# Designing a minibinder for a winged helix-turn-helix regulator

The target is a winged helix-turn-helix transcriptional regulator from an Ignavibacteria bacterium.

Target sequence: MLKKQADIFKSLSDPNRIRILKMLQMKSMCVCEITEILGLAASTVSQHLTVLKKAGFIVDSKNGKWIDYSLNMNSGVPEIASLMTALHYMLEGDAQIKKDKLKLAKVNRLEIVKKSDR

Starting binder: NSEEDDEEVEKEFEEVQRLYEEVIEESEKNPEPYKEEVIALKFLYAFYKGVYKKYMESGEGEEKEELLELVKAAGEVLLILIKAVLKSAKQ

The two are predicted to dock like this:
Amino acid sequence: MLKKQADIFKSLSDPNRIRILKMLQMKSMCVCEITEILGLAASTVSQHLTVLKKAGFIVDSKNGKWIDYSLNMNSGVPEIASLMTALHYMLEGDAQIKKDKLKLAKVNRLEIVKKSDR
Amino acid sequence: NSEEDDEEVEKEFEEVQRLYEEVIEESEKNPEPYKEEVIALKFLYAFYKGVYKKYMESGEGEEKEELLELVKAAGEVLLILIKAVLKSAKQ
Repeated sequence: MLKKQADIFKSLSDPNRIRILKMLQMKSMCVCEITEILGLAASTVSQHLTVLKKAGFIVDSKNGKWIDYSLNMNSGVPEIASLMTALHYMLEGDAQIKKDKLKLAKVNRLEIVKKSDR
Repeated sequence: NSEEDDEEVEKEFEEVQRLYEEVIEESEKNPEPYKEEVIALKFLYAFYKGVYKKYMESGEGEEKEELLELVKAAGEVLLILIKAVLKSAKQ
């Protein structure tokens, strides 16, 4: 129990993982969309998503050929519920979070793939 | 070593406590903009204080090592969240 609780809190000890959770409050996203907004390597973003999924903050699902990530609204773990509630209300005025949300409104996974295909 | 860990944990607790009290003081001056943030922080801070107390009361062993991991992680998260609230209050 203490180890699981520690892992939960450790998963939020990175500003980029907090940014991911704040974006997922808005909509489900694939790795490419998250990568586009964060400006990090895809492998780094995938590692962040693995950490958040293992801790219980996010779930994935298959959507056609895509893997979509979304907030885990049914975790049943009190620590997850408490932290997600805190994050729901917090950081709404943060300059980086505001920038991320503006970019999110314009991101399109199909256009991202189209650019790399030519 | 346990003495270095205790000192590190105490130092972080004092910093979290100081910043938390600053948030509470600011929220008493102007409560409405921070109502939900302060409610969430009070809950998280109460949890953190409980873990800190258990850690400091704990004898050497596996439980203390687990409490150390937890209290450090919770403190780091609280510092991030409290600093974000204080930054918003100054704008």

Every structure and ranking here is a computer prediction, and nothing has been measured.

## Trial 1: What does L44H do?

Leu44, in the binder's second helix, rests against the target's Leu83. The swap replaces it with histidine.

Result: The variant ranks far worse, and the starting design remains the parent sequence. No reliable bound arrangement is predicted. A polar ring is probably a poor substitute for leucine on this hydrophobic surface, where its nitrogens may lack hydrogen-bond partners.

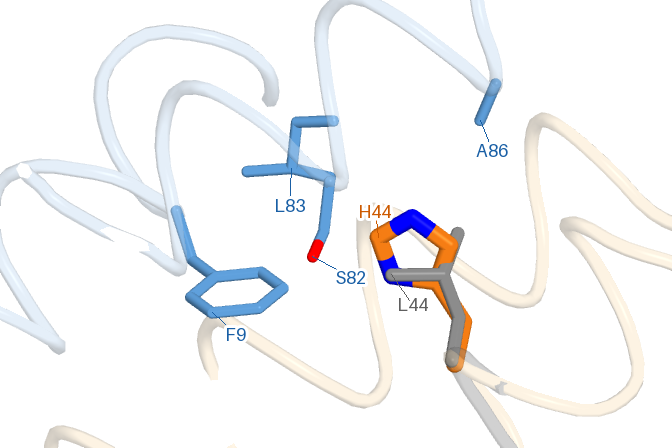
L44H laid onto the earlier design's pose, with the old side chain gray, the new one orange and the target's Phe9, Ser82, Leu83 and Ala86 blue. Here and below, any dashes link polar atoms that lie close in one sampled model; the discussion ignores those that don't recur across predictions.

## Trial 2: How does E36K fare?

The binder's Glu36, also in helix 2, lies against the target's Tyr89. Lysine reverses its charge.

Result: This design ranks far better and becomes the parent sequence. Lys36 touches the same tyrosine, so the contacts alone do not explain the gain. A positive charge may suit the aromatic ring better, or ease repulsion within an acidic stretch of the binder.

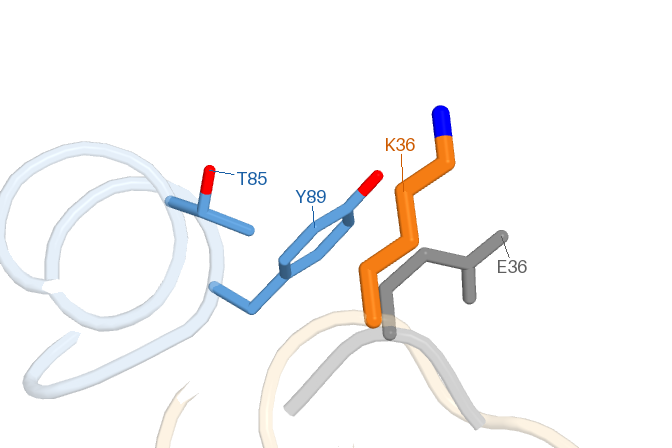
E36K beside the target's Thr85 and Tyr89, with the old binder laid onto the new pose.

## Trial 3: What happens with V77A?

Val77, in the binder's third helix, sits against the target's Phe9 and Leu12. Alanine trims away its branches.

Result: The swap ranks far worse and is dropped. Ala77 still meets Phe9 but no longer reaches Leu12. The binder's Glu76 also loses a hydrogen bond to the target's Ser13, while its Ala73 picks up the target's Ala6. Valine likely fills a hydrophobic space that alanine leaves partly empty.

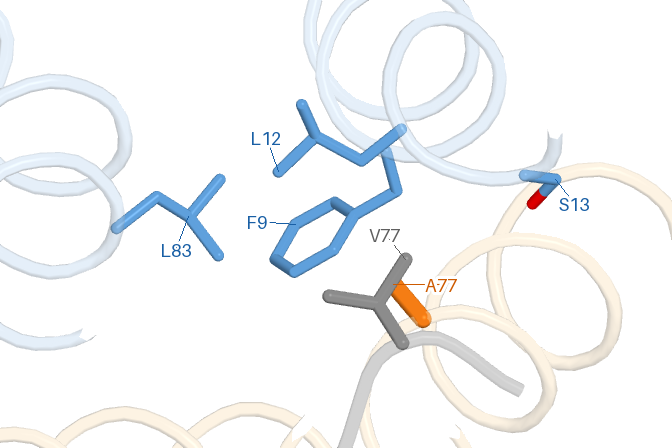
V77A with the target's Phe9, Leu12, Ser13 and Leu83.

## Trial 4: What is the effect of F43Q?

Phe43, in binder helix 2, leans on the target's Ser82. The swap trades an aromatic ring for a polar amide.

Result: With glutamine the design ranks better, so F43Q joins E36K in the parent sequence. Gln43 has no consistent contact with the target in this model, leaving the cause uncertain. A polar side chain may be more comfortable beside a serine than a large hydrophobic ring is.

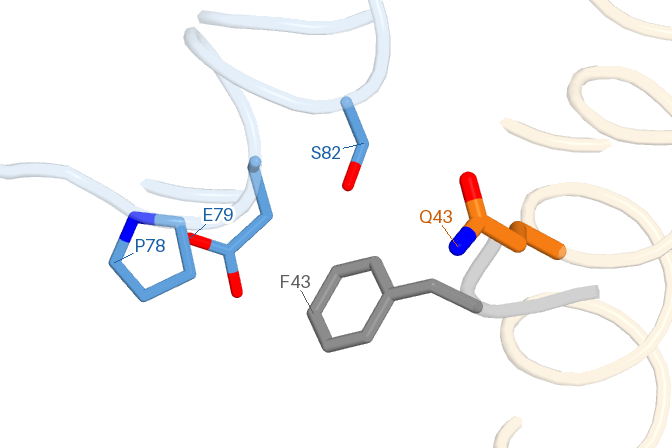
F43Q with the target's Pro78, Glu79 and Ser82.

## Trial 5: How does V77R compare?

The binder's Val77, which touches the target's Phe9 and Leu12, now becomes a long, positively charged arginine.

Result: It ranks far worse, and valine stays. The prediction fails to settle on a trustworthy complex. Taken with V77A, this suggests a snug hydrophobic site that alanine underfills and that cannot accommodate arginine's length and charge.

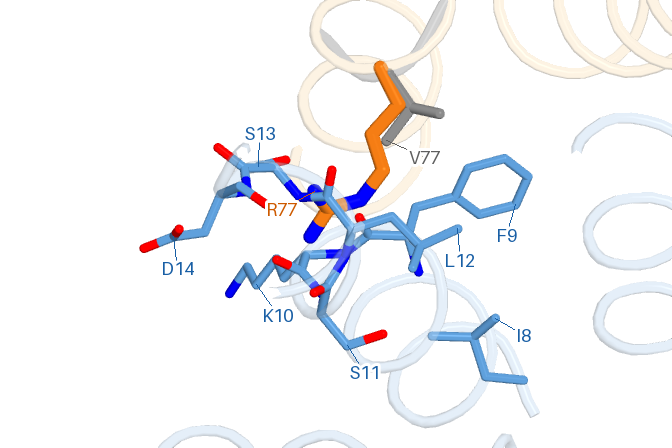
V77R laid onto the earlier design's pose, with the target's Ile8 through Asp14, including Phe9 and Leu12.

## Trial 6: What does L67R do?

Leu67, in binder helix 3, touches Leu2 near the start of the target chain. It is replaced by arginine.

Result: The ranking is about the same, and the parent sequence stands. Arg67 keeps the contact with Leu2. Its carbon stem can probably stand in for leucine while the charged tip stays in water.

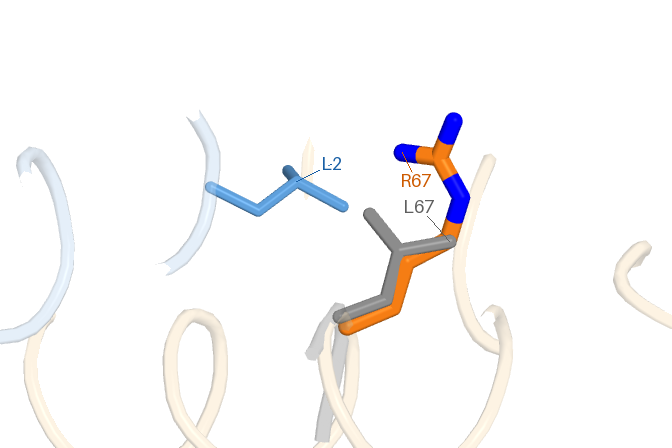
L67R with the target's Leu2.

## Trial 7: What comes of L70W?

The binder's Leu70, in helix 3, nestles against the target's Gln5 and Ala6. Tryptophan puts a much larger aromatic group there.

Result: This variant ranks far worse and is set aside. It yields no dependable binding pose. The rigid double ring is probably too bulky to let the binder's helix lie close to the target's.

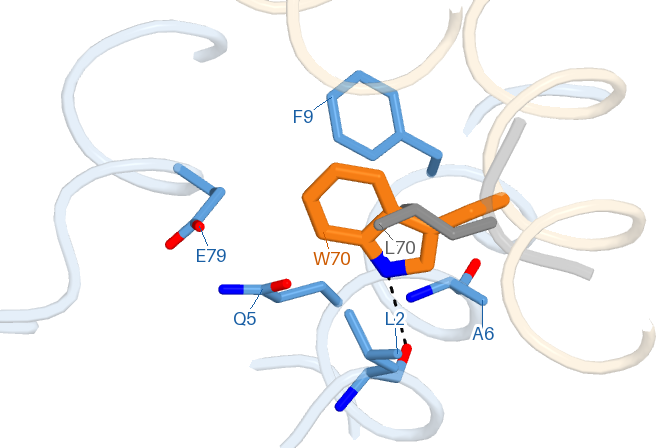
L70W with the target's Leu2, Gln5, Ala6, Phe9 and Glu79.

## Trial 8: How does E37A fare?

Glu37, in binder helix 2, contacts the target's Tyr89 and Met90. Alanine removes its charge and most of its length.

Result: The design ranks better, and E37A is carried into the parent sequence. Ala37 keeps Met90 but gives up Tyr89. Removing a carboxylate from beside these largely nonpolar residues may be worth more than the lost contact, and alanine also favors a helix.

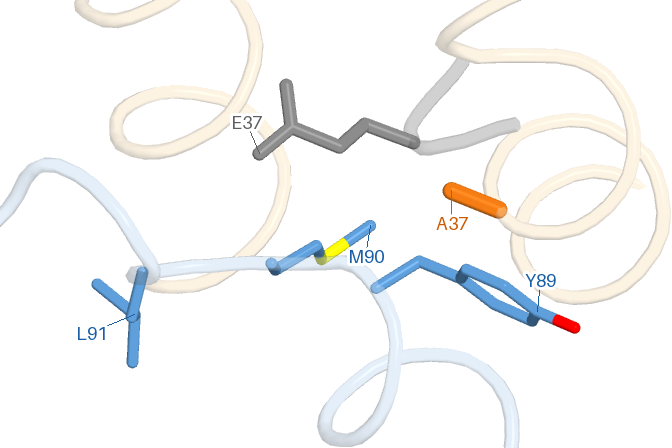
E37A with the target's Tyr89, Met90 and Leu91.

## Trial 9: What happens with E69D?

The binder's Glu69, in helix 3, touches the target's Ala6 and Lys10. It forms a salt bridge with that lysine but also sits near the target's negatively charged Asp7. Aspartate keeps the charge on a shorter side chain.

Result: It ranks about level with the parent sequence, which is retained. Asp69 holds the salt bridge, sheds the other packing and is no longer close to Asp7. The binder's Glu76 gains packing against the target's Ser13. These changes may cancel out, or may each matter little.

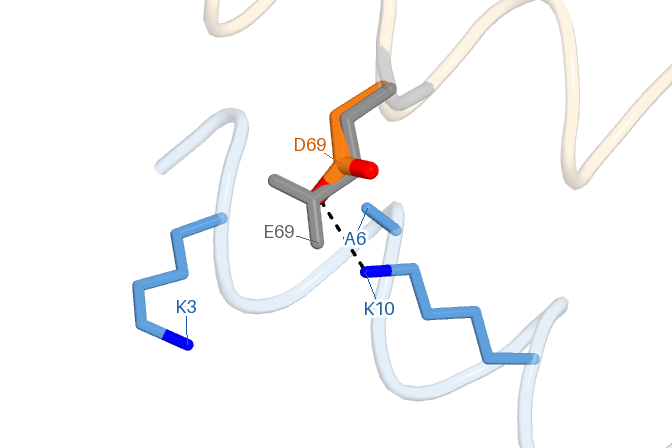
E69D with the target's Lys3, Ala6 and Lys10.

## Trial 10: What is the effect of L81V?

Leu81, in binder helix 3, rests on the target's Met90. Valine is also hydrophobic, but shorter.

Result: The ranking hardly moves, so leucine stays. Val81 still reaches Met90. That methionine loses touch with the binder's Ala37, Leu41 and Val85 but gains its Ala84, and the binder's Ala40 meets the target's Ser82. The packing around the flexible methionine seems able to rearrange at little cost.

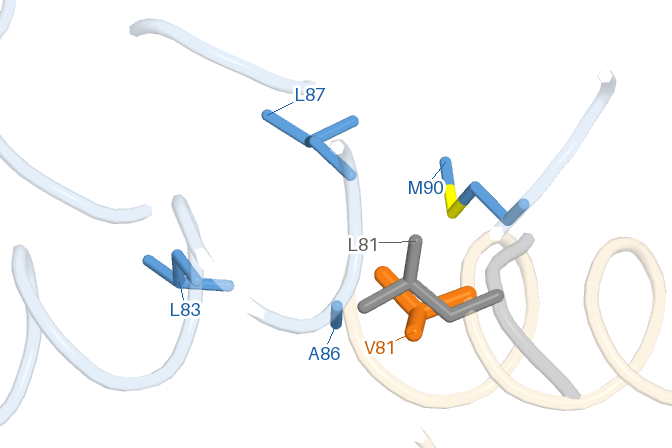
L81V with the target's Leu83, Ala86, Leu87 and Met90.

## Trial 11: How does E63K compare?

The binder's Glu63, early in helix 3, only grazes the target's Leu2. The swap turns its negative charge positive.

Result: The variant ranks about the same and is not adopted. Lys63 makes no lasting contact with the target, although the binder's Glu69 gains a salt bridge to the target's Lys3. Position 63 is probably too peripheral for its charge to count.

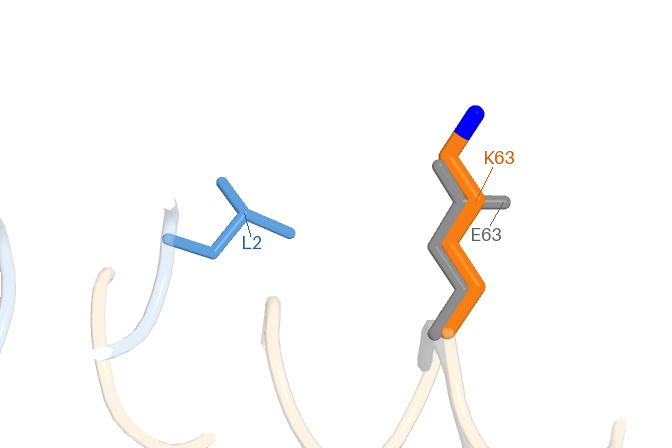
E63K with the target's Leu2.

## Trial 12: What does E60D do?

Glu60 lies in a binder loop and has no regular contact with the target. Aspartate shortens it.

Result: There is no real change in rank, and the parent sequence is kept. Asp60 also stays clear of the target, so this conservative swap likely leaves the interface undisturbed.

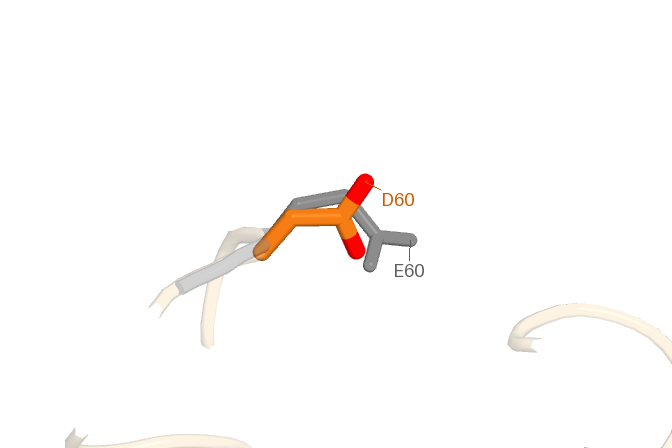
E60D, with no target residue close enough to be drawn.

## Trial 13: What comes of Y45F?

Tyr45, in binder helix 2, makes no steady contact with the target. Phenylalanine removes its hydroxyl group.

Result: The two designs rank about equally, and tyrosine remains. Phe45 does not engage the target either. Despite its place next to the binder's Leu44, the hydroxyl appears to contribute little to predicted binding.

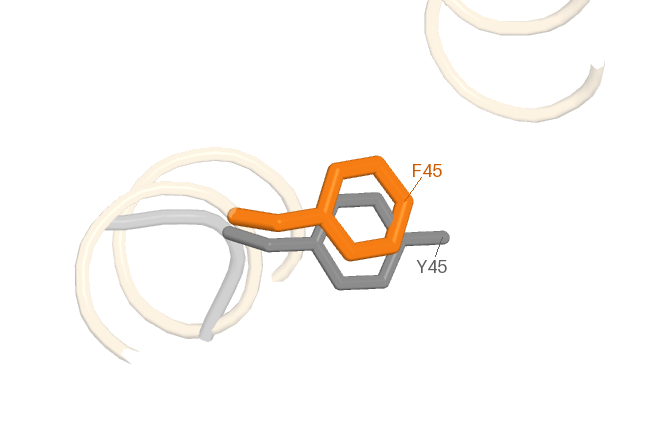
Y45F, with no target residue near enough to show.

## Trial 14: How does A84V fare?

The binder's Ala84, late in helix 3, touches Leu91 in a target loop. Valine adds hydrophobic bulk.

Result: The swap ranks about the same and is not carried forward. Val84 contacts Met90 as well as Leu91, while the binder's Ala73 loses the target's Phe9. There seems to be room here, but the gain at one end may be offset farther along the helix.

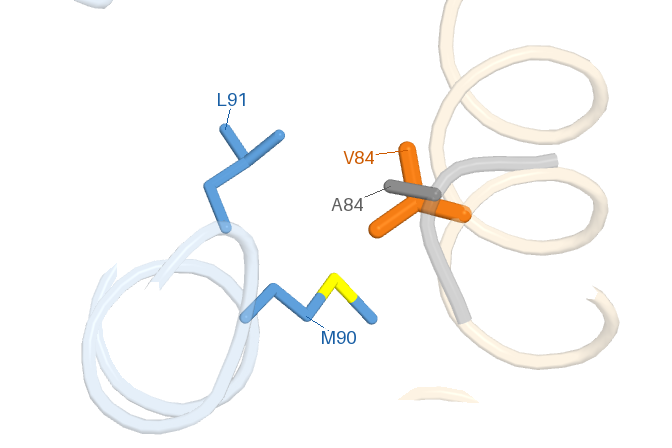
A84V with the target's Met90 and Leu91.

## Trial 15: What happens with L70F?

In the current parent sequence, the binder's Leu70 lies against the target's Gln5, Ala6 and Phe9. Phenylalanine replaces it with a flat ring.

Result: The design ranks far worse, so Leu70 stays. Phe70 keeps those partners and adds the target's Leu2. Meanwhile the binder's Glu66 loses Leu2, and its Glu69 moves away from Ala6 and Asp7. The binder's Ala73 and Ile80 gain the target's Lys10 and Ile18, respectively. As with tryptophan, an aromatic ring probably disturbs how the helices fit together, even though it touches more of the target.

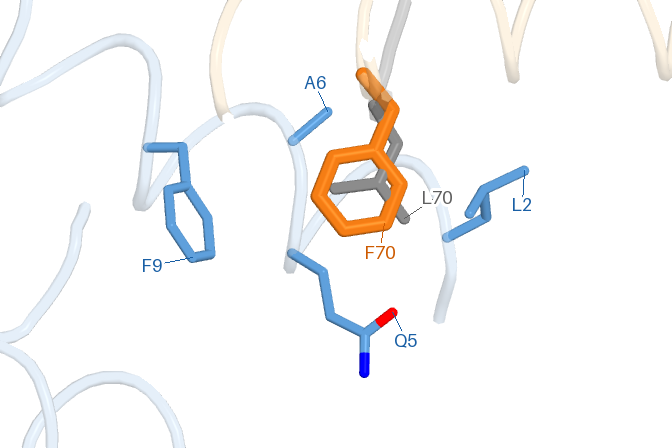
L70F with the target's Leu2, Gln5, Ala6 and Phe9.

## Trial 16: What is the effect of L68F?

Leu68, in binder helix 3, has no consistent partner on the target. It becomes phenylalanine.

Result: Its rank is essentially unchanged, and the parent sequence holds. Phe68 likewise stays off the target, though neighboring Glu69 loses its packing on the target's Ala6 and Lys10 and its closeness to Asp7. The ring is probably tolerated because it lies outside the interface.

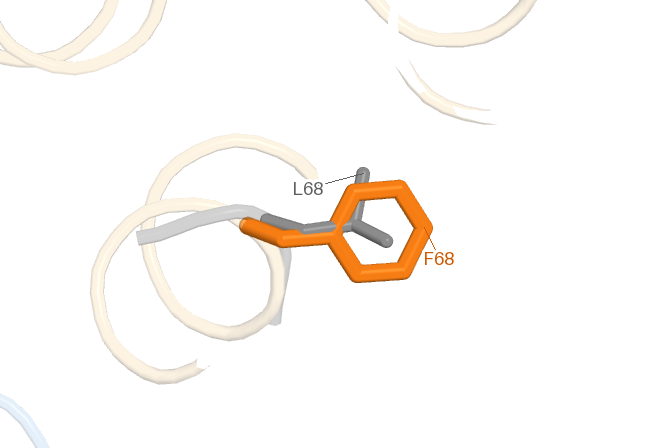
L68F, with no target residue close enough to appear.

## Trial 17: How does E69N compare?

The binder's Glu69 touches the target's Ala6, lies near Asp7 and forms a salt bridge with Lys10. Asparagine is shorter and uncharged.

Result: This variant ranks about the same, leaving glutamate in place. Asn69 only brushes Ala6 and Lys10, and the binder's Ala73 gains contact with Lys10. The salt bridge is gone, but so is the like charge near Asp7. Together with E69D, this suggests that neither length nor charge is critical here.

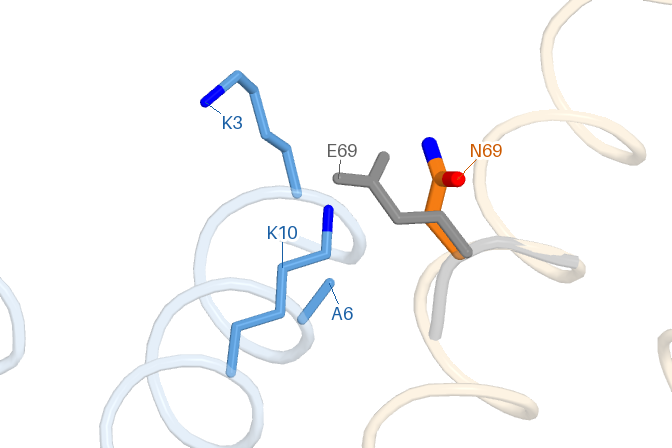
E69N with the target's Lys3, Ala6 and Lys10.

## Which design is best overall?

The best design carries E36K, F43Q and E37A, all in helix 2. It ranks far better than the start, and its interface is predicted with confidence. In this model Gln43 forms a hydrogen bond with the target's Ser82, which was not evident when the swap was first made.

Final binder: NSEEDDEEVEKEFEEVQRLYEEVIEESEKNPEPYKKAVIALKQLYAFYKGVYKKYMESGEGEEKEELLELVKAAGEVLLILIKAVLKSAKQ

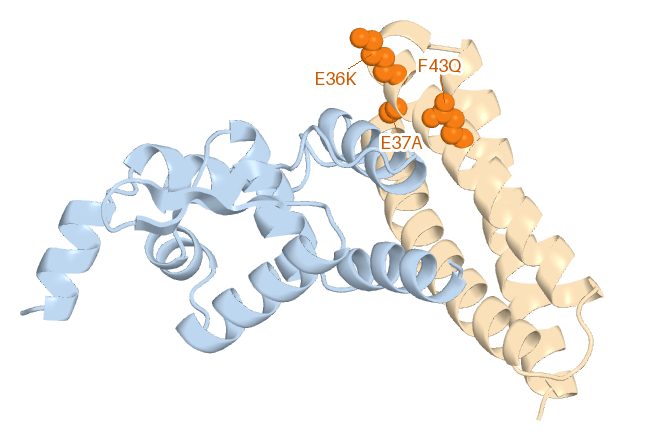
The whole final complex, with the target pale blue, the binder pale orange and the side chains that differ from the start as orange spheres.

## What does this target want from a binder?

The predictions favor medium-sized aliphatic side chains around the target's Phe9. The binder's Leu44 meets Phe9, Ser82 and Leu83, its Leu70 meets Gln5, Ala6 and Phe9, and its Val77 meets Phe9 and Leu12. The binder's Phe47, Ala73 and Ala74 also touch Phe9, though they are not varied here. The swaps to avoid are histidine at 44, aromatic rings at 70, and alanine or arginine at 77.

Along helix 2, the predictions prefer lysine at 36 beside the target's Tyr89 and alanine at 37 beside Met90, in both cases over glutamate. At 43, polar glutamine beats phenylalanine next to the target's Ser82.

Binder positions 81 and 84, facing the target's Met90 and Leu91, accept modest changes in hydrophobic size. The swaps tried at 63, 67 and 69, and away from the interface at 45, 60 and 68, make little difference. Predicted binding appears to depend more on a well-fitted hydrophobic center, with suitable chemistry around it, than on added contacts or the salt bridge to the target's Lys10.